The surface covered by this nanobody was a mostly helical patch of an Rrf2 family transcriptional regulator from the Patescibacteria group, where aromatic and aliphatic side chains lay beside lysines.

Target sequence: MKEILKISSKTHHAVMMVSFLAGYKAKSATPTTLISKYLKLSQRYLEQVAKQLKKAGIIESYRGSAGGYRLKKKNVSMLDIIEAIEGPIKILHCVGGACNIRHKCPSKDIWPKMQKEITKSLSKIKIV

Starting nanobody: QVQLQESGGGLVQAGGSLRLSCAASRSISGFELMNWYRQPPGMQRELVATIIYDDSTVYADSVKGRFTISRDRARNTVYLQMNSLKPEDTGVYYCNAFSLDMPLGISKNYWGQGTQVTVSS

The predicted pose of the binder on its target:
Amino acid sequence: MKEILKISSKTHHAVMMVSFLAGYKAKSATPTTLISKYLKLSQRYLEQVAKQLKKAGIIESYRGSAGGYRLKKKNVSMLDIIEAIEGPIKILHCVGGACNIRHKCPSKDIWPKMQKEITKSLSKIKIV
Amino acid sequence: QVQLQESGGGLVQAGGSLRLSCAASRSISGFELMNWYRQPPGMQRELVATIIYDDSTVYADSVKGRFTISRDRARNTVYLQMNSLKPEDTGVYYCNAFSLDMPLGISKNYWGQGTQVTVSS
Repeated sequence: MKEILKISSKTHHAVMMVSFLAGYKAKSATPTTLISKYLKLSQRYLEQVAKQLKKAGIIESYRGSAGGYRLKKKNVSMLDIIEAIEGPIKILHCVGGACNIRHKCPSKDIWPKMQKEITKSLSKIKIV
Repeated sequence: QVQLQESGGGLVQAGGSLRLSCAASRSISGFELMNWYRQPPGMQRELVATIIYDDSTVYADSVKGRFTISRDRARNTVYLQMNSLKPEDTGVYYCNAFSLDMPLGISKNYWGQGTQVTVSS
């Protein structure tokens, strides 16, 4: 069976972490050890995922014995998580092979439109 | 809909013991986390202990070695055995049950009404 579109393991784990934090709705930070044991992920790996989510403003971290993570962003879409982990979505880089025929490219309007529709669809899928 | 009922709170001398119970109105087998939280006077609610679907446990540092979380699936009850109690353990203790169905994106999150624990010096 072919996987035409595949989400990376890291993106999958990021969705799991955000979904857990959103559903749990603790008033204080959720301990890293609890998240790690619940999701069956090592603490070191979980912290790598969390670092990218923090950089994107999706979660925040707390230190000390009451430390851990909380959601920061009120509305989180699938697009938000994908871009936090994978970077901005680019279907085709026009600078590549197609750059040589720039404004004369017969498909110049197709790829930006396709990228816009994919981005729009992913932004409609709410995790939070 | 699940209802959680805590019991077993009360007044106890420092160094004493209490056992809290959290009875669920339905089977707890479908919940992936069962938690005890506490709210000390004038402070925010904090996690005390967790028992996870695979029976692994997590404890706050302040209670490790003194508190033990356990459950009885046949009785739909979660327990918190509290030994060597300190005045700092005073607060309202809340039971919490949680699960998340990742494929369906459905979460279930229920809280009890709380039970008072007061530890006198």

Numbering ran sequentially along each chain, without an antibody scheme. The nanobody's CDR1 lay against the target's Phe20, Tyr24, Leu34 and Tyr38, its CDR2 against Leu34, Lys37, Tyr38 and Lys40, and its CDR3 along the stretch from Met16 to Tyr24. All structures and outcomes here were computed, with predicted complexes assessed at their interface and nothing measured. Each round altered the current lead, the best design so far, and was compared with it.

Round one put isoleucine in place of CDR1's Glu32, which lay against the target's Tyr38 and hydrogen-bonded to it. Predicted affinity fell, and the starting design stayed. Isoleucine still touched the ring but could not form the bond. That may have contributed, though polar contacts also shifted elsewhere, including a salt bridge from the binder's Asp54 that moved from the target's Lys40 to Lys37.

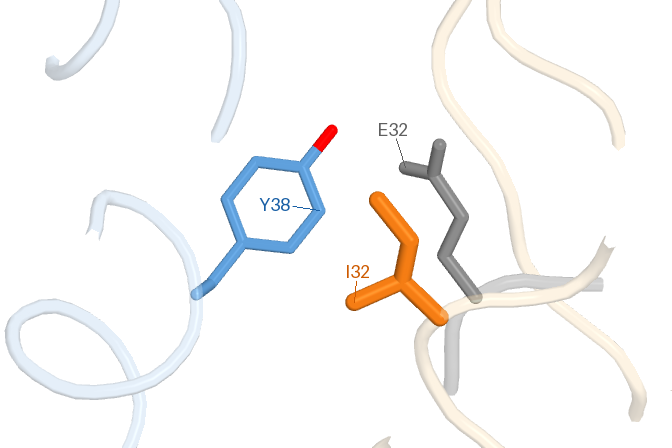
Isoleucine in place of Glu32 beside the target's Tyr38, with the old side chain gray, the new one orange and target residues blue. Throughout, dashed lines are the polar contacts of just the one model drawn; the discussion ignores those that don't recur across predictions.

Round two tried alanine in place of Ser56, a CDR2 residue that only grazed the target's Lys37. Predicted affinity held about steady, so serine stayed. Alanine was just as distant, suggesting that the hydroxyl had contributed little.

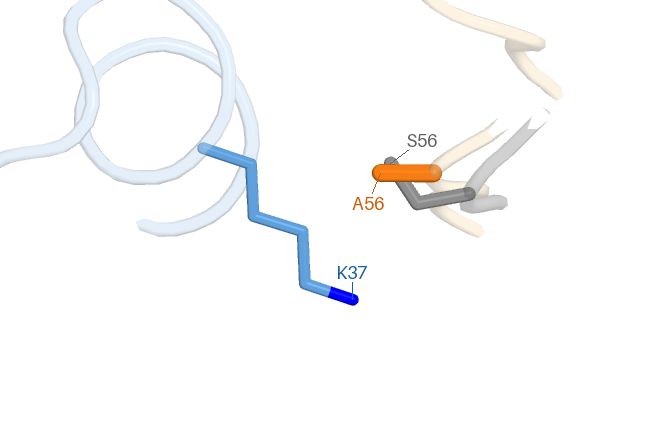
Alanine in place of Ser56, near the target's Lys37.

Next came valine in place of CDR2's Ile52, which rested on the target's Leu34 and Lys37. The variant was predicted to bind about as well and was not kept. The shorter valine only brushed those residues and Tyr38, so close packing here seemed dispensable.

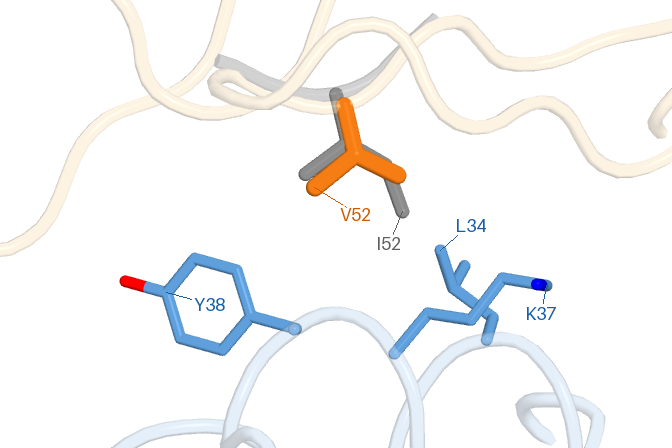
Valine in place of Ile52, with the target's Leu34, Lys37 and Tyr38.

Round four put methionine in place of Leu100, which sat in CDR3 against the target's Ser19 and Phe20. Predicted affinity rose, and this became the current lead. Methionine kept the same partners, while the binder's Ser107 gained a hydrogen bond to the backbone of the target's Gly23. A flexible, unbranched side chain may have let the loop settle more comfortably on the helix.

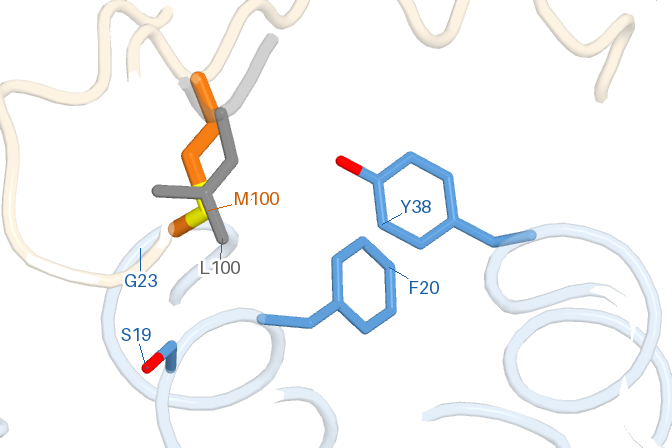
Methionine in place of Leu100, with the target's Ser19, Phe20, Gly23 and Tyr38.

Round five combined isoleucine in place of CDR2's Val58 with three CDR3 replacements: threonine in place of Pro103, phenylalanine in place of Leu104 and asparagine in place of Ser107. Val58 touched the target's Leu34, Ser107 bonded to Gly23, and the other two had no stable partner. The combination was predicted to bind more weakly and was dropped. Ile58 additionally reached the target's Thr33 and Lys37, but hydrogen bonds to the backbone of Gly23, Lys37 and Tyr38 disappeared. Those losses perhaps outweighed the extra packing, though no single replacement could be blamed.

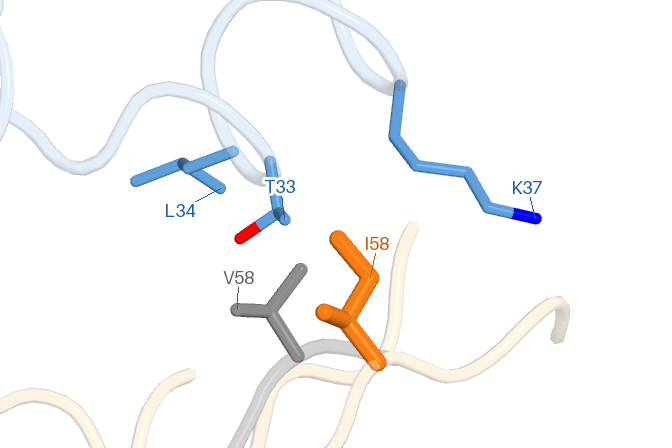
Isoleucine in place of Val58, with the target's Thr33, Leu34 and Lys37.

Round six introduced phenylalanine in place of Glu32, tyrosine in place of CDR1's Asn35, glutamate in place of CDR2's Thr57 and glutamine in place of Leu104. The first three had hydrogen-bonded to the target's Tyr38, Tyr24 and Lys37 respectively, Thr57 through its backbone. Predicted affinity fell sharply, and the set was discarded. No reliable binding arrangement emerged, so crowding by the new rings remained only a guess.

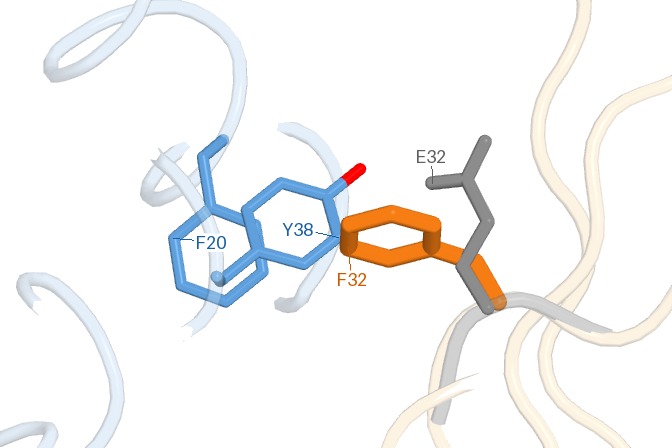
Phenylalanine in place of Glu32 near the target's Phe20 and Tyr38, with the variant laid onto the earlier pose.

In round seven, valine went in place of CDR1's Leu33, which nestled among the target's Phe20, Tyr24, Leu34 and Tyr38. Predicted binding was essentially unchanged, and leucine stayed. Valine lost Leu34 but still met the aromatic rings, which apparently sufficed. Glu32's bond to the target's Tyr38 also vanished, so its loss alone probably did not explain round one.

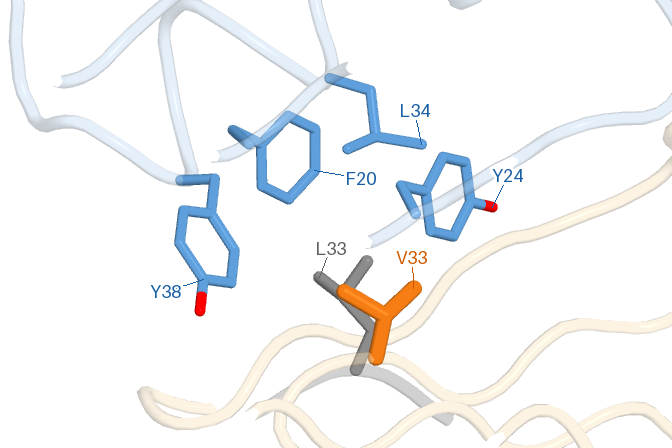
Valine in place of Leu33, among the target's Phe20, Tyr24, Leu34 and Tyr38.

Round eight placed arginine in place of Ile52, by then in contact with the target's Leu34, Lys37 and Tyr38. This variant was predicted to bind far worse and was rejected. Arginine bonded to the Lys37 backbone but gave up the packing and brought its positive charge near the target's Lys40, and the nanobody shifted. Since valine's looser fit had been tolerated, charge repulsion was the likelier cause.

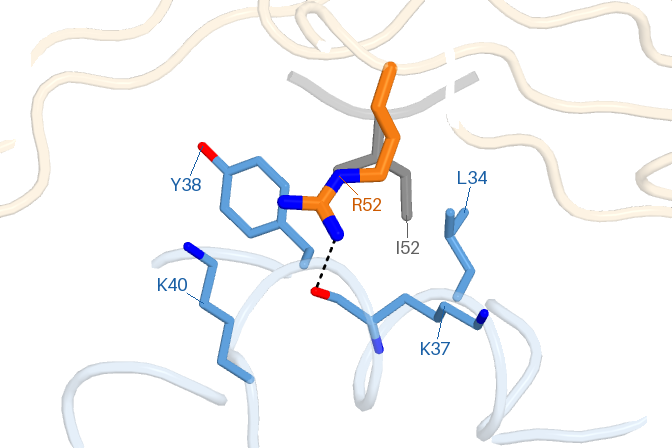
Arginine in place of Ile52, with the target's Leu34, Lys37, Tyr38 and Lys40.

Round nine tested phenylalanine in place of Val58, the neighbor of the target's Leu34. Predicted affinity hardly moved, and valine remained. The ring spread over the target's Pro31, Thr33 and Leu34, while hydrogen bonds to Tyr24 were reshuffled and one to Tyr38 was lost. Gains and losses may have canceled.

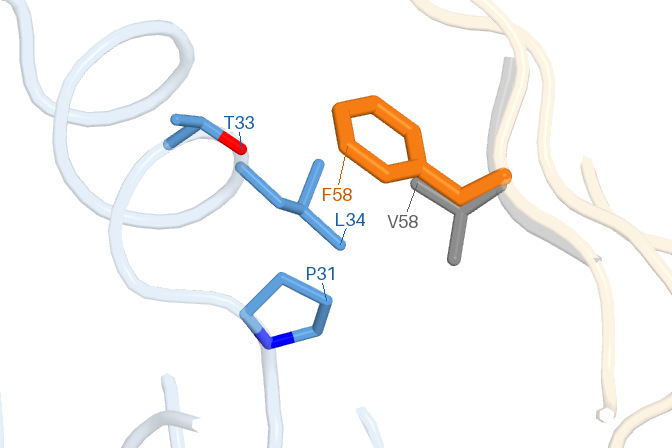
Phenylalanine in place of Val58 by the target's Pro31, Thr33 and Leu34, with the old binder laid onto the new pose.

Round ten brought phenylalanine in place of Leu33, glutamine in place of Thr57, valine in place of Leu104 and arginine in place of Ser107. Leu33 had sat in the target's aromatic cluster, Thr57 and Ser107 had bonded to Lys37 and Gly23, and Leu104 had no lasting contact. Binding was predicted to be much weaker, and none was kept. The complex could not be placed with confidence. Extra bulk at 33 or 107 was a plausible but untested cause.

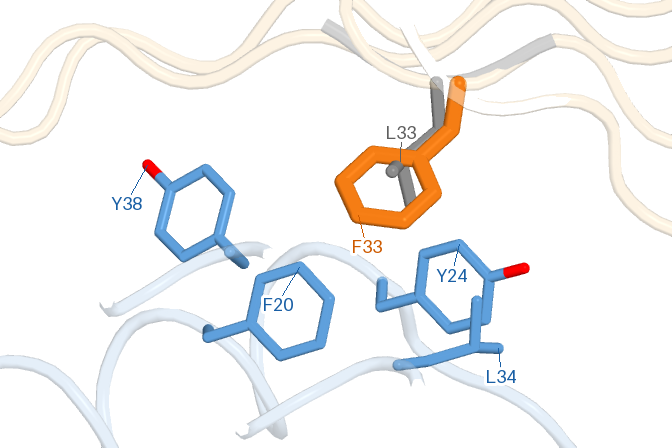
Phenylalanine in place of Leu33, with the target's Phe20, Tyr24, Leu34 and Tyr38.

Round eleven used arginine in place of Asn35, alanine in place of Val58, tryptophan in place of CDR3's Phe98 and lysine in place of Leu104. Asn35 had bonded to the target's Tyr24, Val58 had touched Leu34, and Phe98 had covered Phe20, Gly23 and Tyr24. Predicted affinity fell steeply, leaving the current lead in place. There was no trustworthy pose to interpret, though enlarging two residues beside Tyr24 might have overfilled that space.

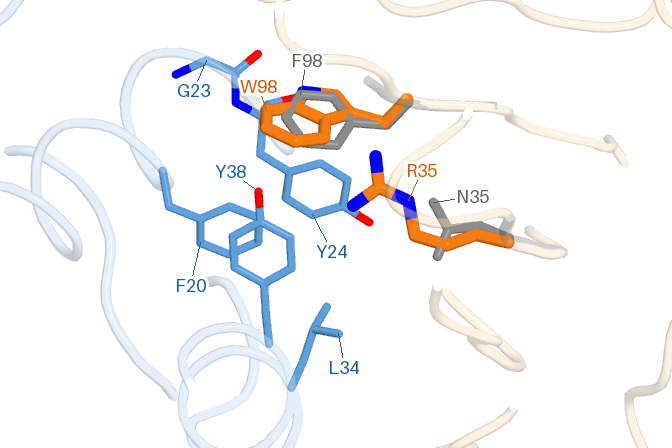
Tryptophan in place of Phe98 and arginine in place of Asn35, laid onto the earlier pose by the target's Phe20, Gly23, Tyr24, Leu34 and Tyr38.

Round twelve set tyrosine in place of CDR2's Thr50, which leaned on the target's Leu34. The design was predicted to bind worse, so threonine stayed. Tyrosine kept that contact and hydrogen-bonded to the target's Thr33 and the backbone of Thr33 and Leu34, but the binder's bonds to Lys37 and Gly23 were lost. Accommodating the ring probably disturbed the fit elsewhere.

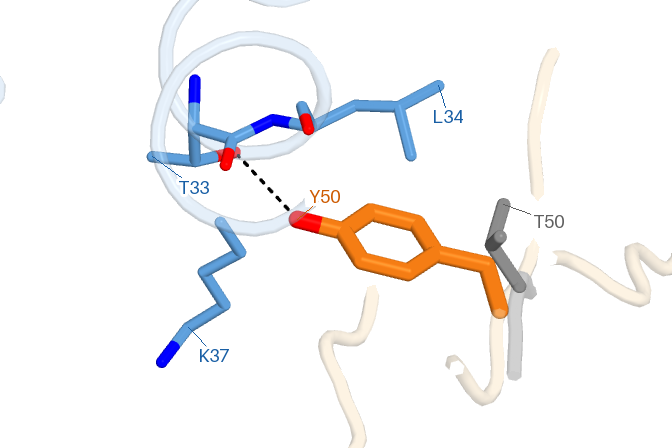
Tyrosine in place of Thr50, with the target's Thr33, Leu34 and Lys37.

Round thirteen had alanine in place of Pro103, which made no consistent contact with the target. Predicted affinity stayed level, and proline was retained. Alanine found no partner either, suggesting that the loop did not depend on proline's rigidity.

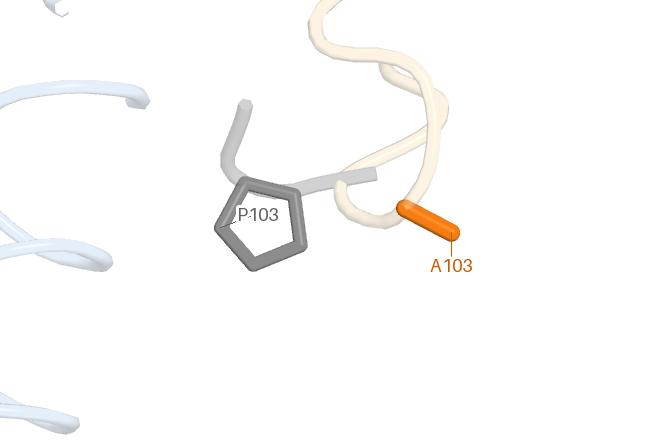
Alanine in place of Pro103, with the old binder laid onto the new pose and no target residue close enough to draw.

Round fourteen put tyrosine in place of Asn96, a CDR3 residue scarcely reaching the target's Tyr24. The variant was predicted to bind more tightly and became the current lead, with Met100 retained. The new tyrosine lay against Tyr24 and hydrogen-bonded to its backbone, while the binder's Asn109 lost its own bond there. The longer aromatic side chain likely filled space that asparagine had left empty.

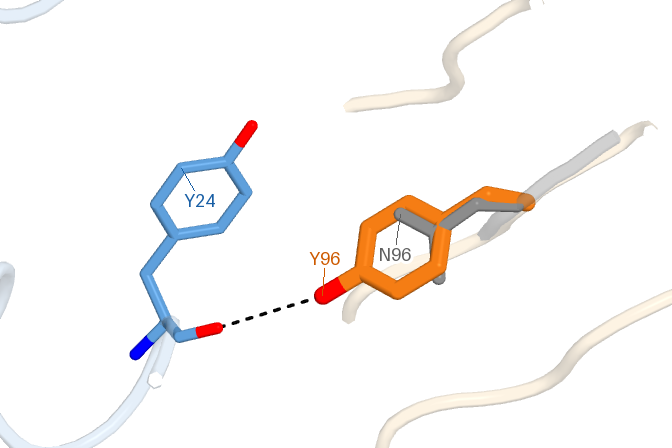
Tyrosine in place of Asn96, beside the target's Tyr24.

Round fifteen combined phenylalanine in place of Ile52, leucine in place of Thr57, phenylalanine in place of Pro103 and alanine in place of Ser107. Ile52 had touched the target's Lys37 and Tyr38, Thr57 and Ser107 had bonded to Lys37 and Gly23, and Pro103 had no partner. Predicted affinity rose, and all four were carried forward. Phe52 spanned Leu34, Lys37 and Tyr38. Leu57 and Ala107 gave up the bonds, although alanine still sat on Gly23, and Phe103 made no stable contact. The framework's Arg45 and Glu46 newly engaged the target's Lys27, Ser28 and Ser65. Broader coverage may have helped, but no replacement could be credited alone.

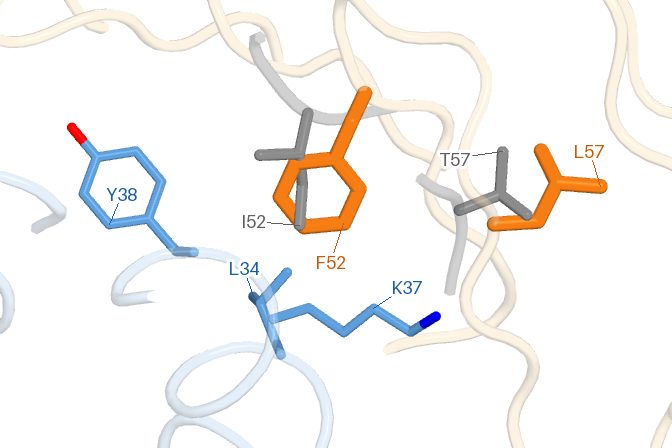
Phenylalanine in place of Ile52 and leucine in place of Thr57, with the target's Leu34, Lys37 and Tyr38.

Round sixteen tried arginine in place of CDR1's Met34, which had no regular contact with the target. It was predicted to bind far more weakly and was discarded. No dependable pose was found, and contacts offered no explanation. This position usually points into an antibody domain's core, where a charge could upset the fold.

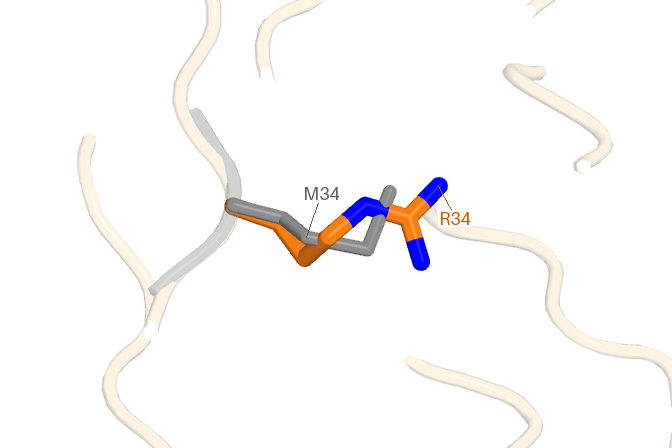
Arginine in place of Met34, laid onto the earlier pose, with no target residue close enough to draw.

Round seventeen introduced aspartate in place of Glu32, asparagine in place of Tyr96, phenylalanine in place of CDR3's Met102 and serine in place of Ala107. The old residues had met the target's Tyr38, Tyr24, Met16 with Ser19, and Gly23, respectively. Predicted affinity fell, and the current lead stood. Asp32 kept the Tyr38 bond, Ser107 stayed on Gly23, and Phe102 additionally reached Tyr38 and Leu39, but Asn96 nearly lost touch with Tyr24. Given round fourteen, removing that tyrosine was the likeliest cause, though it was not isolated here.

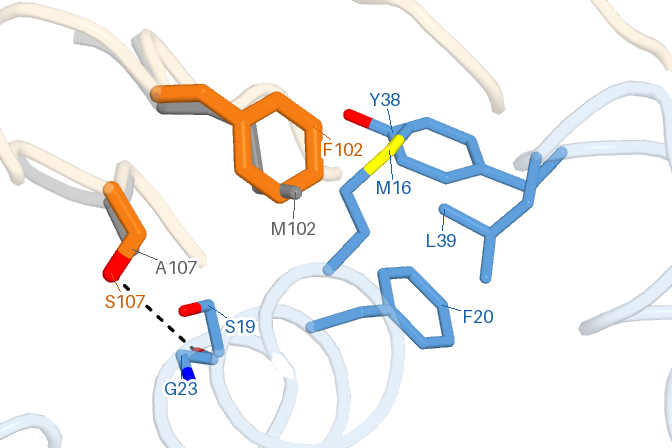
Phenylalanine in place of Met102 and serine in place of Ala107, with the target's Met16, Ser19, Phe20, Gly23, Tyr38 and Leu39.

The best design overall came from round fifteen and carried Phe52, Leu57, Tyr96, Met100, Phe103 and Ala107. It was predicted to bind far better than the starting nanobody, with a confidently modelled interface.

Final nanobody: QVQLQESGGGLVQAGGSLRLSCAASRSISGFELMNWYRQPPGMQRELVATIFYDDSLVYADSVKGRFTISRDRARNTVYLQMNSLKPEDTGVYYCYAFSMDMFLGIAKNYWGQGTQVTVSS

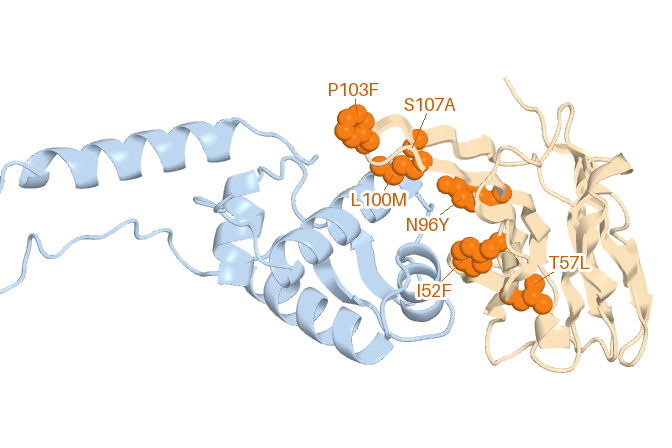
The final complex, with the target pale blue, the binder pale orange and side chains that differ from the start as orange spheres.

Overall, the predictions favored a binder that enclosed the target's Tyr24, with Leu33 and Phe98 packed against it, Asn35 and framework Tyr37 hydrogen-bonded to it, and a tyrosine at 96 supplying both kinds of contact. Along the target's Met16 to Gly23, they favored flexible, nonpolar methionine at binder position 100, accompanied by Met102 and a small residue at 107. Tyr96 and Met100 had the firmest support, since each raised predicted affinity alone. Over the target's Leu34, Lys37 and Tyr38, the preference was for an uncharged hydrophobic residue at binder position 52, a compact one at 50 and glutamate over isoleucine at 32.

The predictions argued against arginine at binder position 52, near the target's Lys40, arginine at the probably buried position 34, and tyrosine at 50. Bulky residues at 33, 35 and 98 were suspect, but appeared only in combinations. Added contacts were not enough in themselves to raise predicted affinity, and seemed to help only when the rest of the interface could accommodate them.